User: The surface this nanobody covers on its target, an EVE domain-containing protein, is mostly loops, with short stretches of strand and helix.

Target: MSFWLAKTEPNTFSYADLERLKKDMWDGVRNFTAAKHIKNMQPSDLILIYHSGKERAIVGVAEVTSDPYPDPTSSDSRFVTVDVIPCHRLHRPVTLREIKALPAFANWELVRQSRLSVMPVSESHWQLIMKLSAQP

Starting nanobody: QVQLVESGGGVVQPGRSLRLSCAASGFKLSIFPMGWYRQAPGKQRELVASIHRSASFTNYADSVKGRFTISRDNSKNTMYLQMNSLKPEDTAVYYCAKASGSGDDDDTYWGQGTQVTVSS

Predicted starting complex, target first:
């Protein structure tokens, strides 16, 4: 089981939208590095859902429920998607600001690569994010 | 090439109706999240309504709920916005948009816009 983070613009597609749909594919990934990360996903992997734009925060957890497959919204078969379901919201959002304030995250792609939309999350980063979410 | 062409705007009195159309070419409109946005003078562009690839899943801004209806006709590759009970506050340029989906990598494509003016 691996941990990931995926970004979405909440005005286009939010965690609340995923909750209402109950299942959707994570379409529209067009960065080759992000696509490589999706290719490494497998069923039962967990994804932190990050709201980009003005929110800039991790808001919830989703679960991967399929193997990677070609993204039907692309004519280029190099781009891939997975099916996801909502798991749970974080107790509170964990903002990019508070992540950037902690040296433990300094080398994490969320901090270093602002244009990357899908990235791995180490177990230690996952645990720290959950700990932050549990605090006011 | 992706093209979105809005039509159906105009000048109408308060309480009247308009129907906007967005003809899409270069892609199948039914497999993308699609939406209507509007921008009034001096304001930021705001979402009015959206429709998911599952056509039964739609979202509306609170200011238009119960008055506006988004729909699509896949055979014509066209999206619609039925605007009833129009108010002066609905005056704006209305844009259709092809959104990037769940992933935050793809560009939103915008139409050229169509003006809606609600005044007595």
């Amino acid at each position: 089981m691996s941990f990931w983070l995926a970004k979405t613009e909440p005005n286009t597609f939010s965690y609340a939208d995923l909750e209402r749909l109950k299942k959707d594919m994570w379409d529209g990934v067009r960065n080759f590095t992000a696509a490589k990360h999706i290719k490494n996903m497998q069923p039962s992997d967990l994804i932190l859902i990050y709201h980009s734009g003005k929110e800039r925060a991790i808001v919830g957890v989703a679960e991967v429920t399929s193997d990677p497959y070609p993204d039907p919204t692309s004519s280029d078969s190099r781009f891939v998607t997975v099916d996801v379901i909502p798991c749970h919201r974080l107790h509170r959002p964990v903002t990019l600001r508070e992540i950037k304030a902690l040296p433990a995250f300094a080398n994490w792609e969320l901090v270093r690569q602002s244009r990357l939309s899908v990235m791995p999350v180490s177990e230690s980063h996952w645990q720290l994010i959950m700990k932050l979410s549990a605090q006011p | 090439q992706v093209q979105l062409v809005e039509s159906g705007g105009g000048v109408v009195q308060p309480g009247r109706s308009l129907r906007l159309s967005c003809a899409a070419s270069g892609f199948k409109l039914s497999i993308f999240p699609m939406g209507w946005y509007r921008q009034a003078p001096g304001k930021q562009r705001e979402l009015v309504a959206s429709i998911h690839r599952s056509a039964s899943f739609t979202n509306y801004a609170d200011s238009v709920k119960g008055r506006f209806t988004i729909s699509r006709d896949n055979s014509k590759n066209t999206m619609y916005l039925q605007m009833n009970s129009l108010k002066p506050e609905d005056t704006a340029v209305y844009y259709c948009a092809k959104a990037s989906g769940s992933g935050d990598d793809d560009d939103t494509y915008w139409g050229q816009g169509t003006q809606v003016t609600v005044s007595s």

How are edits judged?

Advisor: Each design is compared with the running best, initially the starting nanobody. All structures and outcomes are computed, and none has been confirmed by experiment. Edits are always to the binder, and numbering is sequential along each chain.

User: What happens with D105K and D106L in CDR3?

Advisor: D105 hydrogen-bonds to target S117 and the backbone of R30 and N31, while D106 forms a salt bridge with R30. Predicted binding is reduced. No reliable pose emerges, perhaps because two negative charges disappear beside the target's arginine.

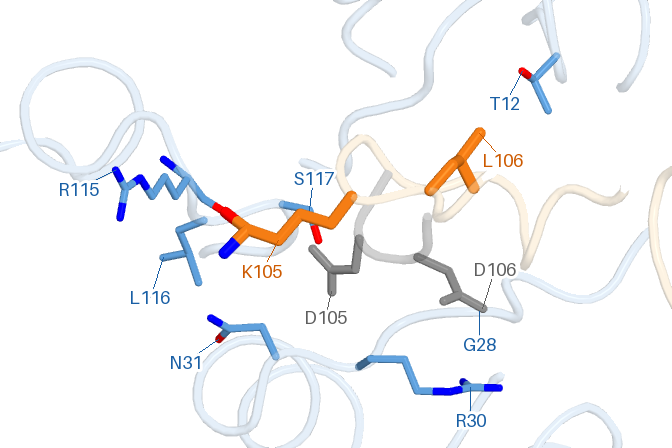
D105K and D106L near target R30, N31 and S117, with old side chains gray, new ones orange and target residues blue. Each close-up shows one of several predicted models, with close polar atoms joined by dashes; only those that persist from model to model count as bonds in the text.

User: And R53K with G103Y?

Advisor: R53, in CDR2, forms salt bridges with target D24 and D27, and G103, in CDR3, pairs backbones with D27. The calculation disfavors this design. Its placement is uncertain, so contacts cannot show which edit matters.

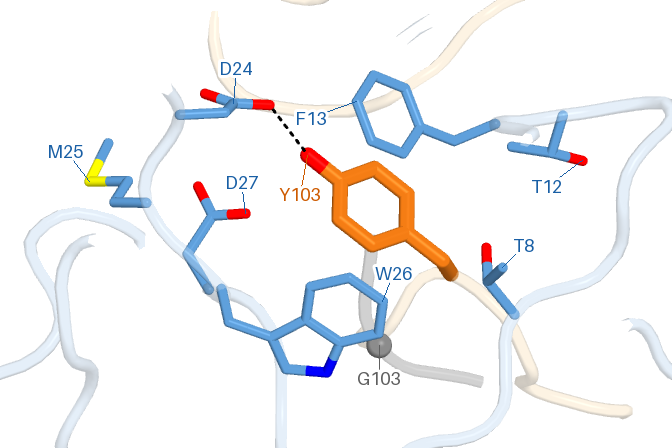
G103Y near target W26 and D27.

User: What about D104P?

Advisor: D104, in CDR3, rests against target K7 and T8, hydrogen-bonding to the K7 backbone and target S52. Predicted affinity falls, with no dependable pose. Proline lacks an amide hydrogen and restricts the backbone, which may disrupt the pairing with K7.

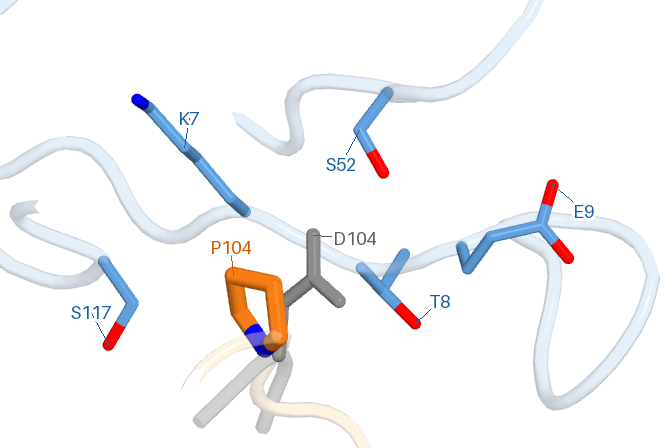
D104P near target K7, T8 and S52.

User: What does G103Y do alone?

Advisor: Glycine's contact is that backbone bond to target D27. The edit is predicted to be tolerated, but is not kept. The binder shifts, and tyrosine finds no lasting partner. This suggests that the earlier pair suffers from R53K, alone or in combination.

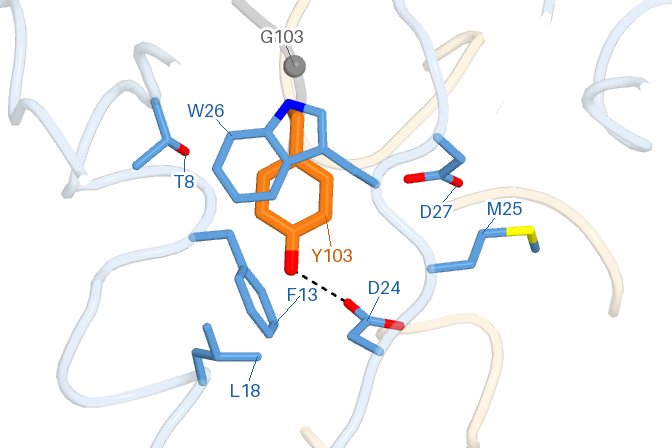
G103Y near target F13, W26 and D27.

User: How about F57E with D104V?

Advisor: F57, in CDR2, lies against target D17, R20 and L21, and D104 against K7 and T8. Predicted binding is essentially unchanged, so the start remains the running best. E57 forms a salt bridge with target R20, and V104 touches K7, T8 and E9, possibly offsetting the lost hydrogen bonds.

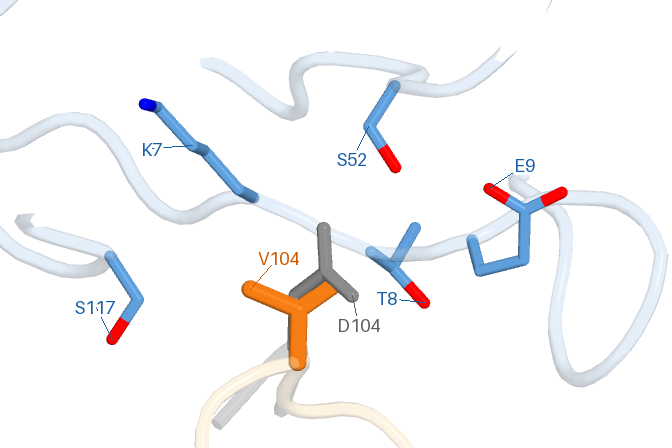
D104V near target K7, T8 and E9.

User: And D105E?

Advisor: D105 sits against target V29 and R30, bonding to that loop's backbone and to S117. The edit is predicted to be damaging. No clear pose results; since the charge is preserved, the longer side chain probably fits poorly here.

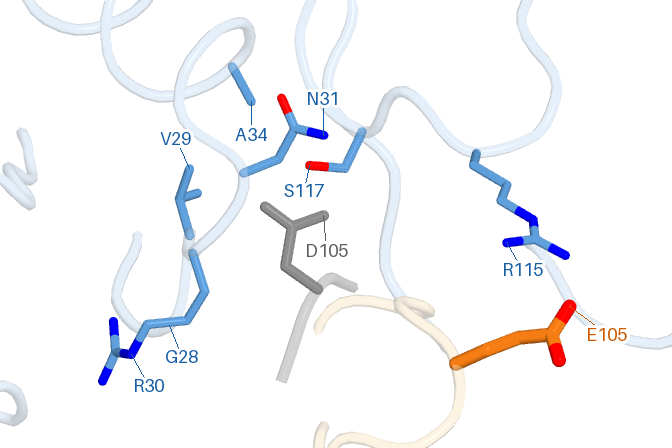
D105E laid onto the earlier design's pose, near target R30, N31 and S117.

User: What follows from F32K and S102A?

Advisor: F32, in CDR1, touches target T73. S102, in CDR3, meets target F13 and W26 and hydrogen-bonds to T8, M25 and D27. The pair is computed to be unfavorable. The binder cannot be placed reliably, and losing either the ring or the hydroxyl could be responsible.

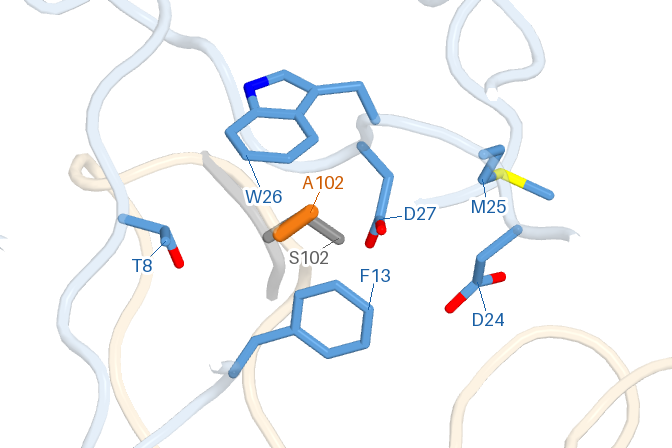
S102A near target F13, M25 and W26.

User: What about A99M with G101K?

Advisor: Both CDR3 residues only graze the target, A99 at T12 and G101 at T8, T12, F13 and D27. Predicted affinity rises, making this the running best. In a shifted pose, M99 presses on target T12, while K101 takes over from binder S102 against target F13 and W26 and forms salt bridges with D24 and D27. Lysine's hydrocarbon stem and charged tip plausibly suit this aromatic, acidic patch, though either edit may contribute.

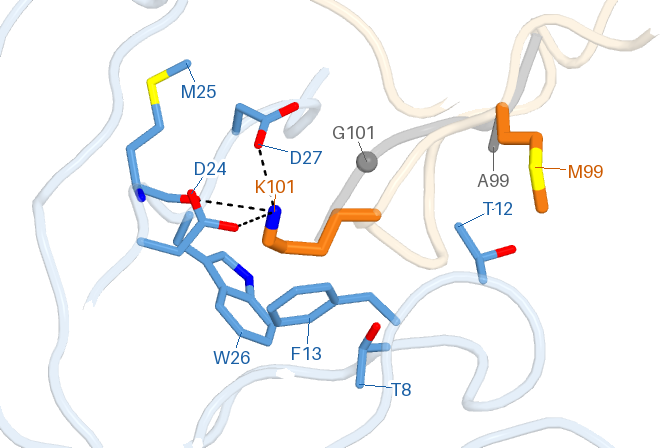
G101K and A99M near target T12, F13, D24, W26 and D27.

User: And S54T with F57V?

Advisor: S54, in CDR2, has no consistent partner, while F57 covers target D17, R20 and L21. The calculation favors the pair, and both are carried forward. V57 keeps those neighbors, T54 brushes L21, and binder P33 meets target T12, although R53 loses its bridge to D27. Compact, branched side chains may sit better against the helix.

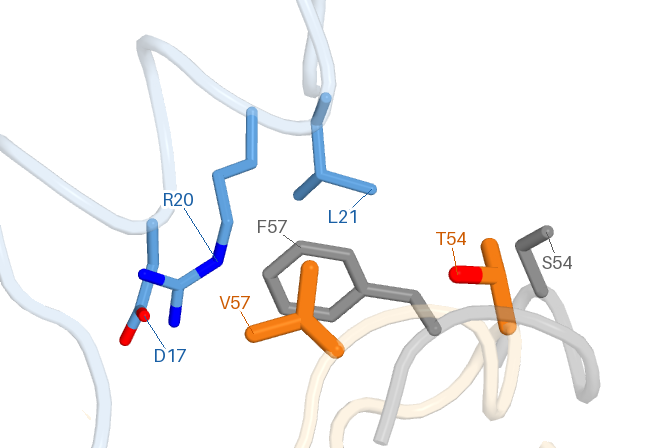
F57V and S54T near target D17, R20 and L21.

User: What do S56N and S102P do?

Advisor: S56, in CDR2, skims target L21, and S102 now hydrogen-bonds to the target's G28 backbone. Predicted binding is reduced. N56 makes no stable contact, and P102 leans on G28 and V29 without that bond. The missing hydroxyl or a stiffer loop may matter, but the two edits are not separated.

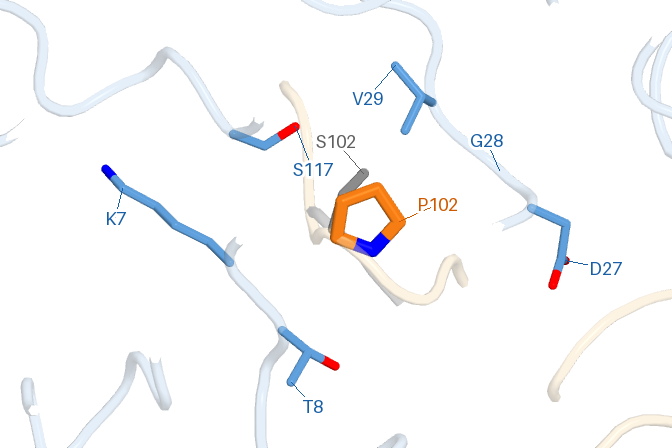
S102P near target G28 and V29.

User: How about M99L with D105Q?

Advisor: M99 touches target T12, and D105 now simply rests on target R30. The pair is predicted to be tolerated, leaving the running best as it is. Both replacements keep those contacts. Position 105 may be more permissive now that binder D104 holds the backbone of target R30 and N31.

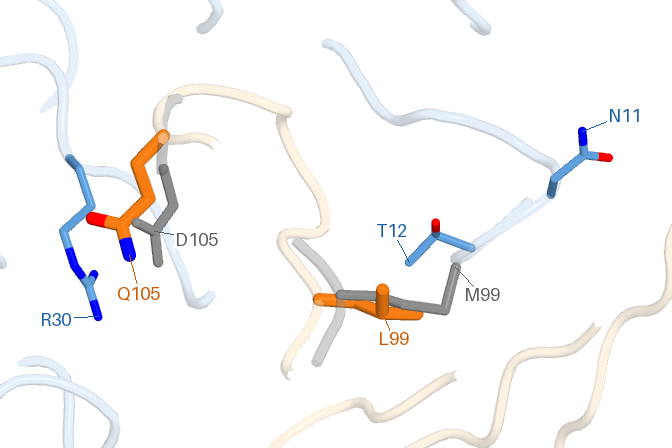
M99L and D105Q near target T12 and R30.

User: And N59H?

Advisor: N59, in CDR2, hydrogen-bonds to target D17 and R20. Predicted binding is improved, and the edit is kept. Histidine retains a bond to D17 and adds contact with target N11. Its ring probably helps by spanning both, even as binder H52 lets go of target L21 and D24.

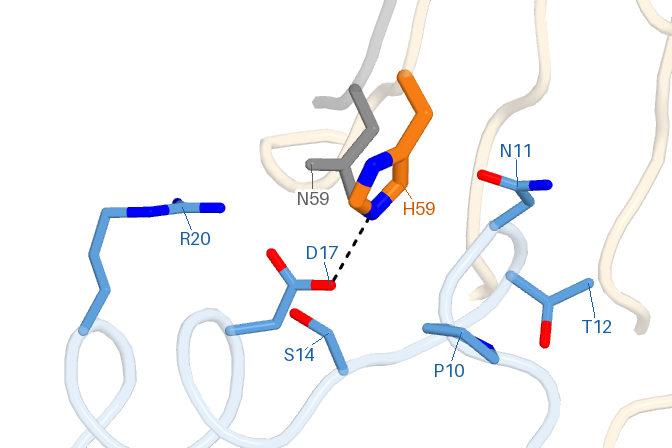
N59H near target N11, D17 and R20.

User: What happens with K101N?

Advisor: Here K101 lies along target T8, F13 and W26 and pairs backbones with E9. The edit is disfavored by the calculation. Asparagine keeps that pairing and hydrogen-bonds to T8 and D27, but loses the aromatic contacts. Polar bonds apparently cannot replace the long side chain's packing.

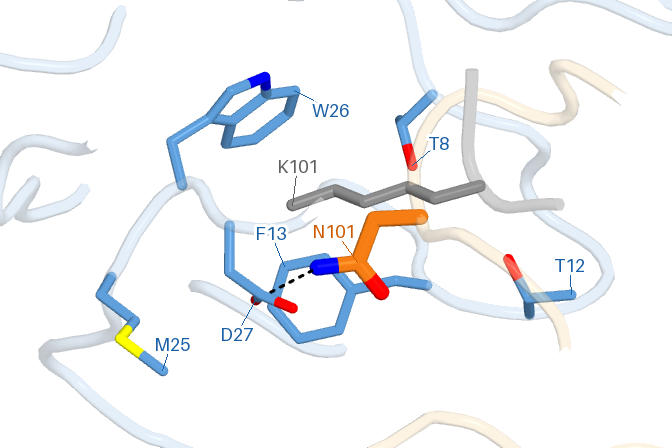
K101N near target T8, F13, W26 and D27.

User: What about T54P with H59N?

Advisor: T54 sits against target L21, while H59 engages N11 and D17. Predicted affinity falls sharply. P54 still meets L21, but N59 hardly reaches D17. Undoing the histidine edit likely costs something, and proline may also strain CDR2.

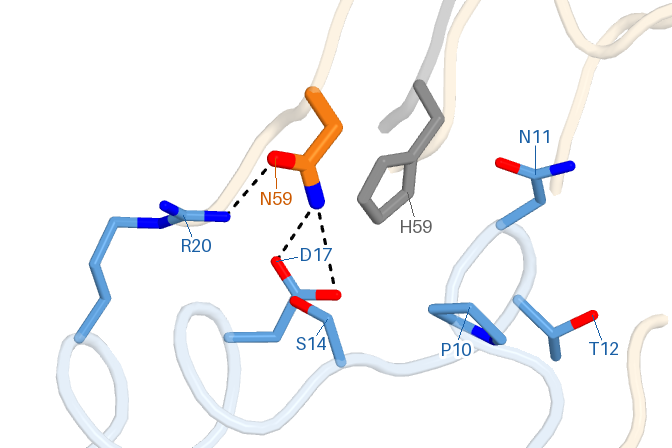
H59N near target N11 and D17.

User: And P33L?

Advisor: P33, in CDR1, rests on target T12. The edit is computed to be unfavorable. Leucine also touches T12, but binder I31 loses target T73, and binder S50 loses its bond to target N11. The extra bulk may displace neighboring contacts.

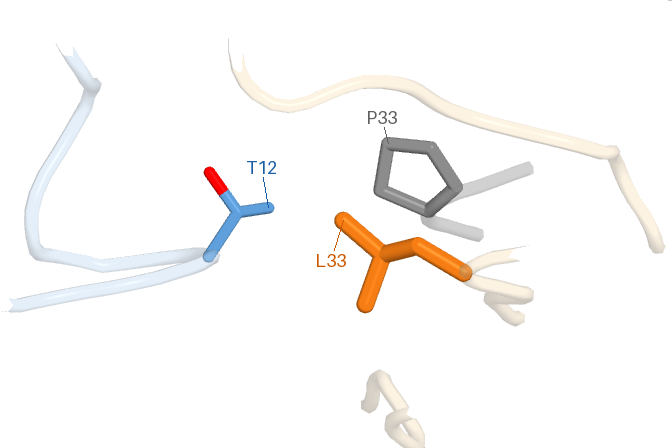
P33L near target T12.

User: What does S102T do?

Advisor: In the running best, S102 only lightly contacts target K7, G28 and S117. The edit is predicted to be advantageous and is carried forward. Threonine hydrogen-bonds to the G28 backbone and nestles against G28 and V29. Its methyl group probably adds packing while helping to orient the hydroxyl.

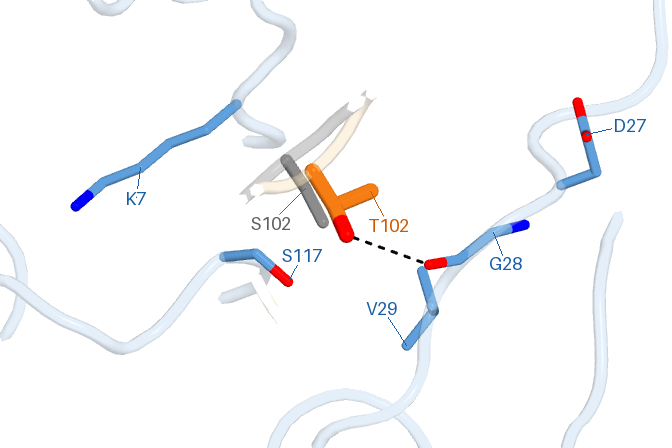
S102T near target G28 and V29.

User: How about P33Y?

Advisor: P33 still lies against target T12. Predicted binding is greatly reduced. Tyrosine reaches T12 and F13, but binder T54 loses its packing against target L21, as does T102 against G28 and V29. As with leucine, added bulk or the loss of proline's rigidity seems to unsettle the wider interface.

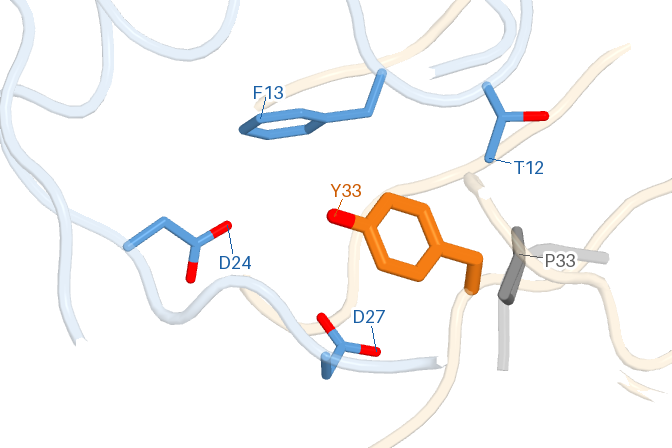
P33Y near target T12 and F13.

User: Which design is best overall?

Advisor: The one carrying S54T, F57V, N59H, A99M, G101K and S102T. Its predicted binding is greatly improved over the start, and its interface is modelled with confidence.

Final nanobody: QVQLVESGGGVVQPGRSLRLSCAASGFKLSIFPMGWYRQAPGKQRELVASIHRTASVTHYADSVKGRFTISRDNSKNTMYLQMNSLKPEDTAVYYCAKMSKTGDDDDTYWGQGTQVTVSS

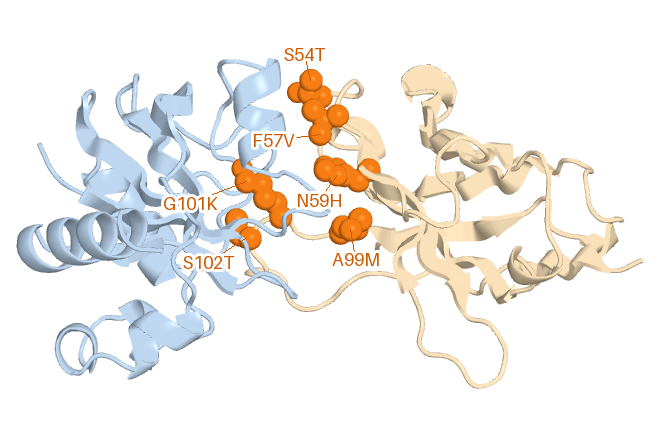
The final complex, with the target pale blue, the binder pale orange and side chains that differ from the start as orange spheres.

User: What does this target want from a binder?

Advisor: In CDR3, the predictions favor a long, positive side chain at 101, lying across target F13 and W26 and reaching D27, and a small, branched hydroxyl residue at 102 against target G28 and V29. Binder D104 supplies hydrogen bonds to target R30, N31 and S117, while methionine or leucine at 99 covers target T12.

In CDR2, they favor histidine at 59 between target N11 and D17, and keeping arginine at 53 beside target D24 and D27. Compact T54 and V57 are favored as a pair against target L21.

They argue against bulky replacements for binder P33, shortening K101 to asparagine, proline at 104, and lengthening D105 while it holds the target's backbone. Prolines at 54 and 102 also look risky, though each appears only alongside another edit.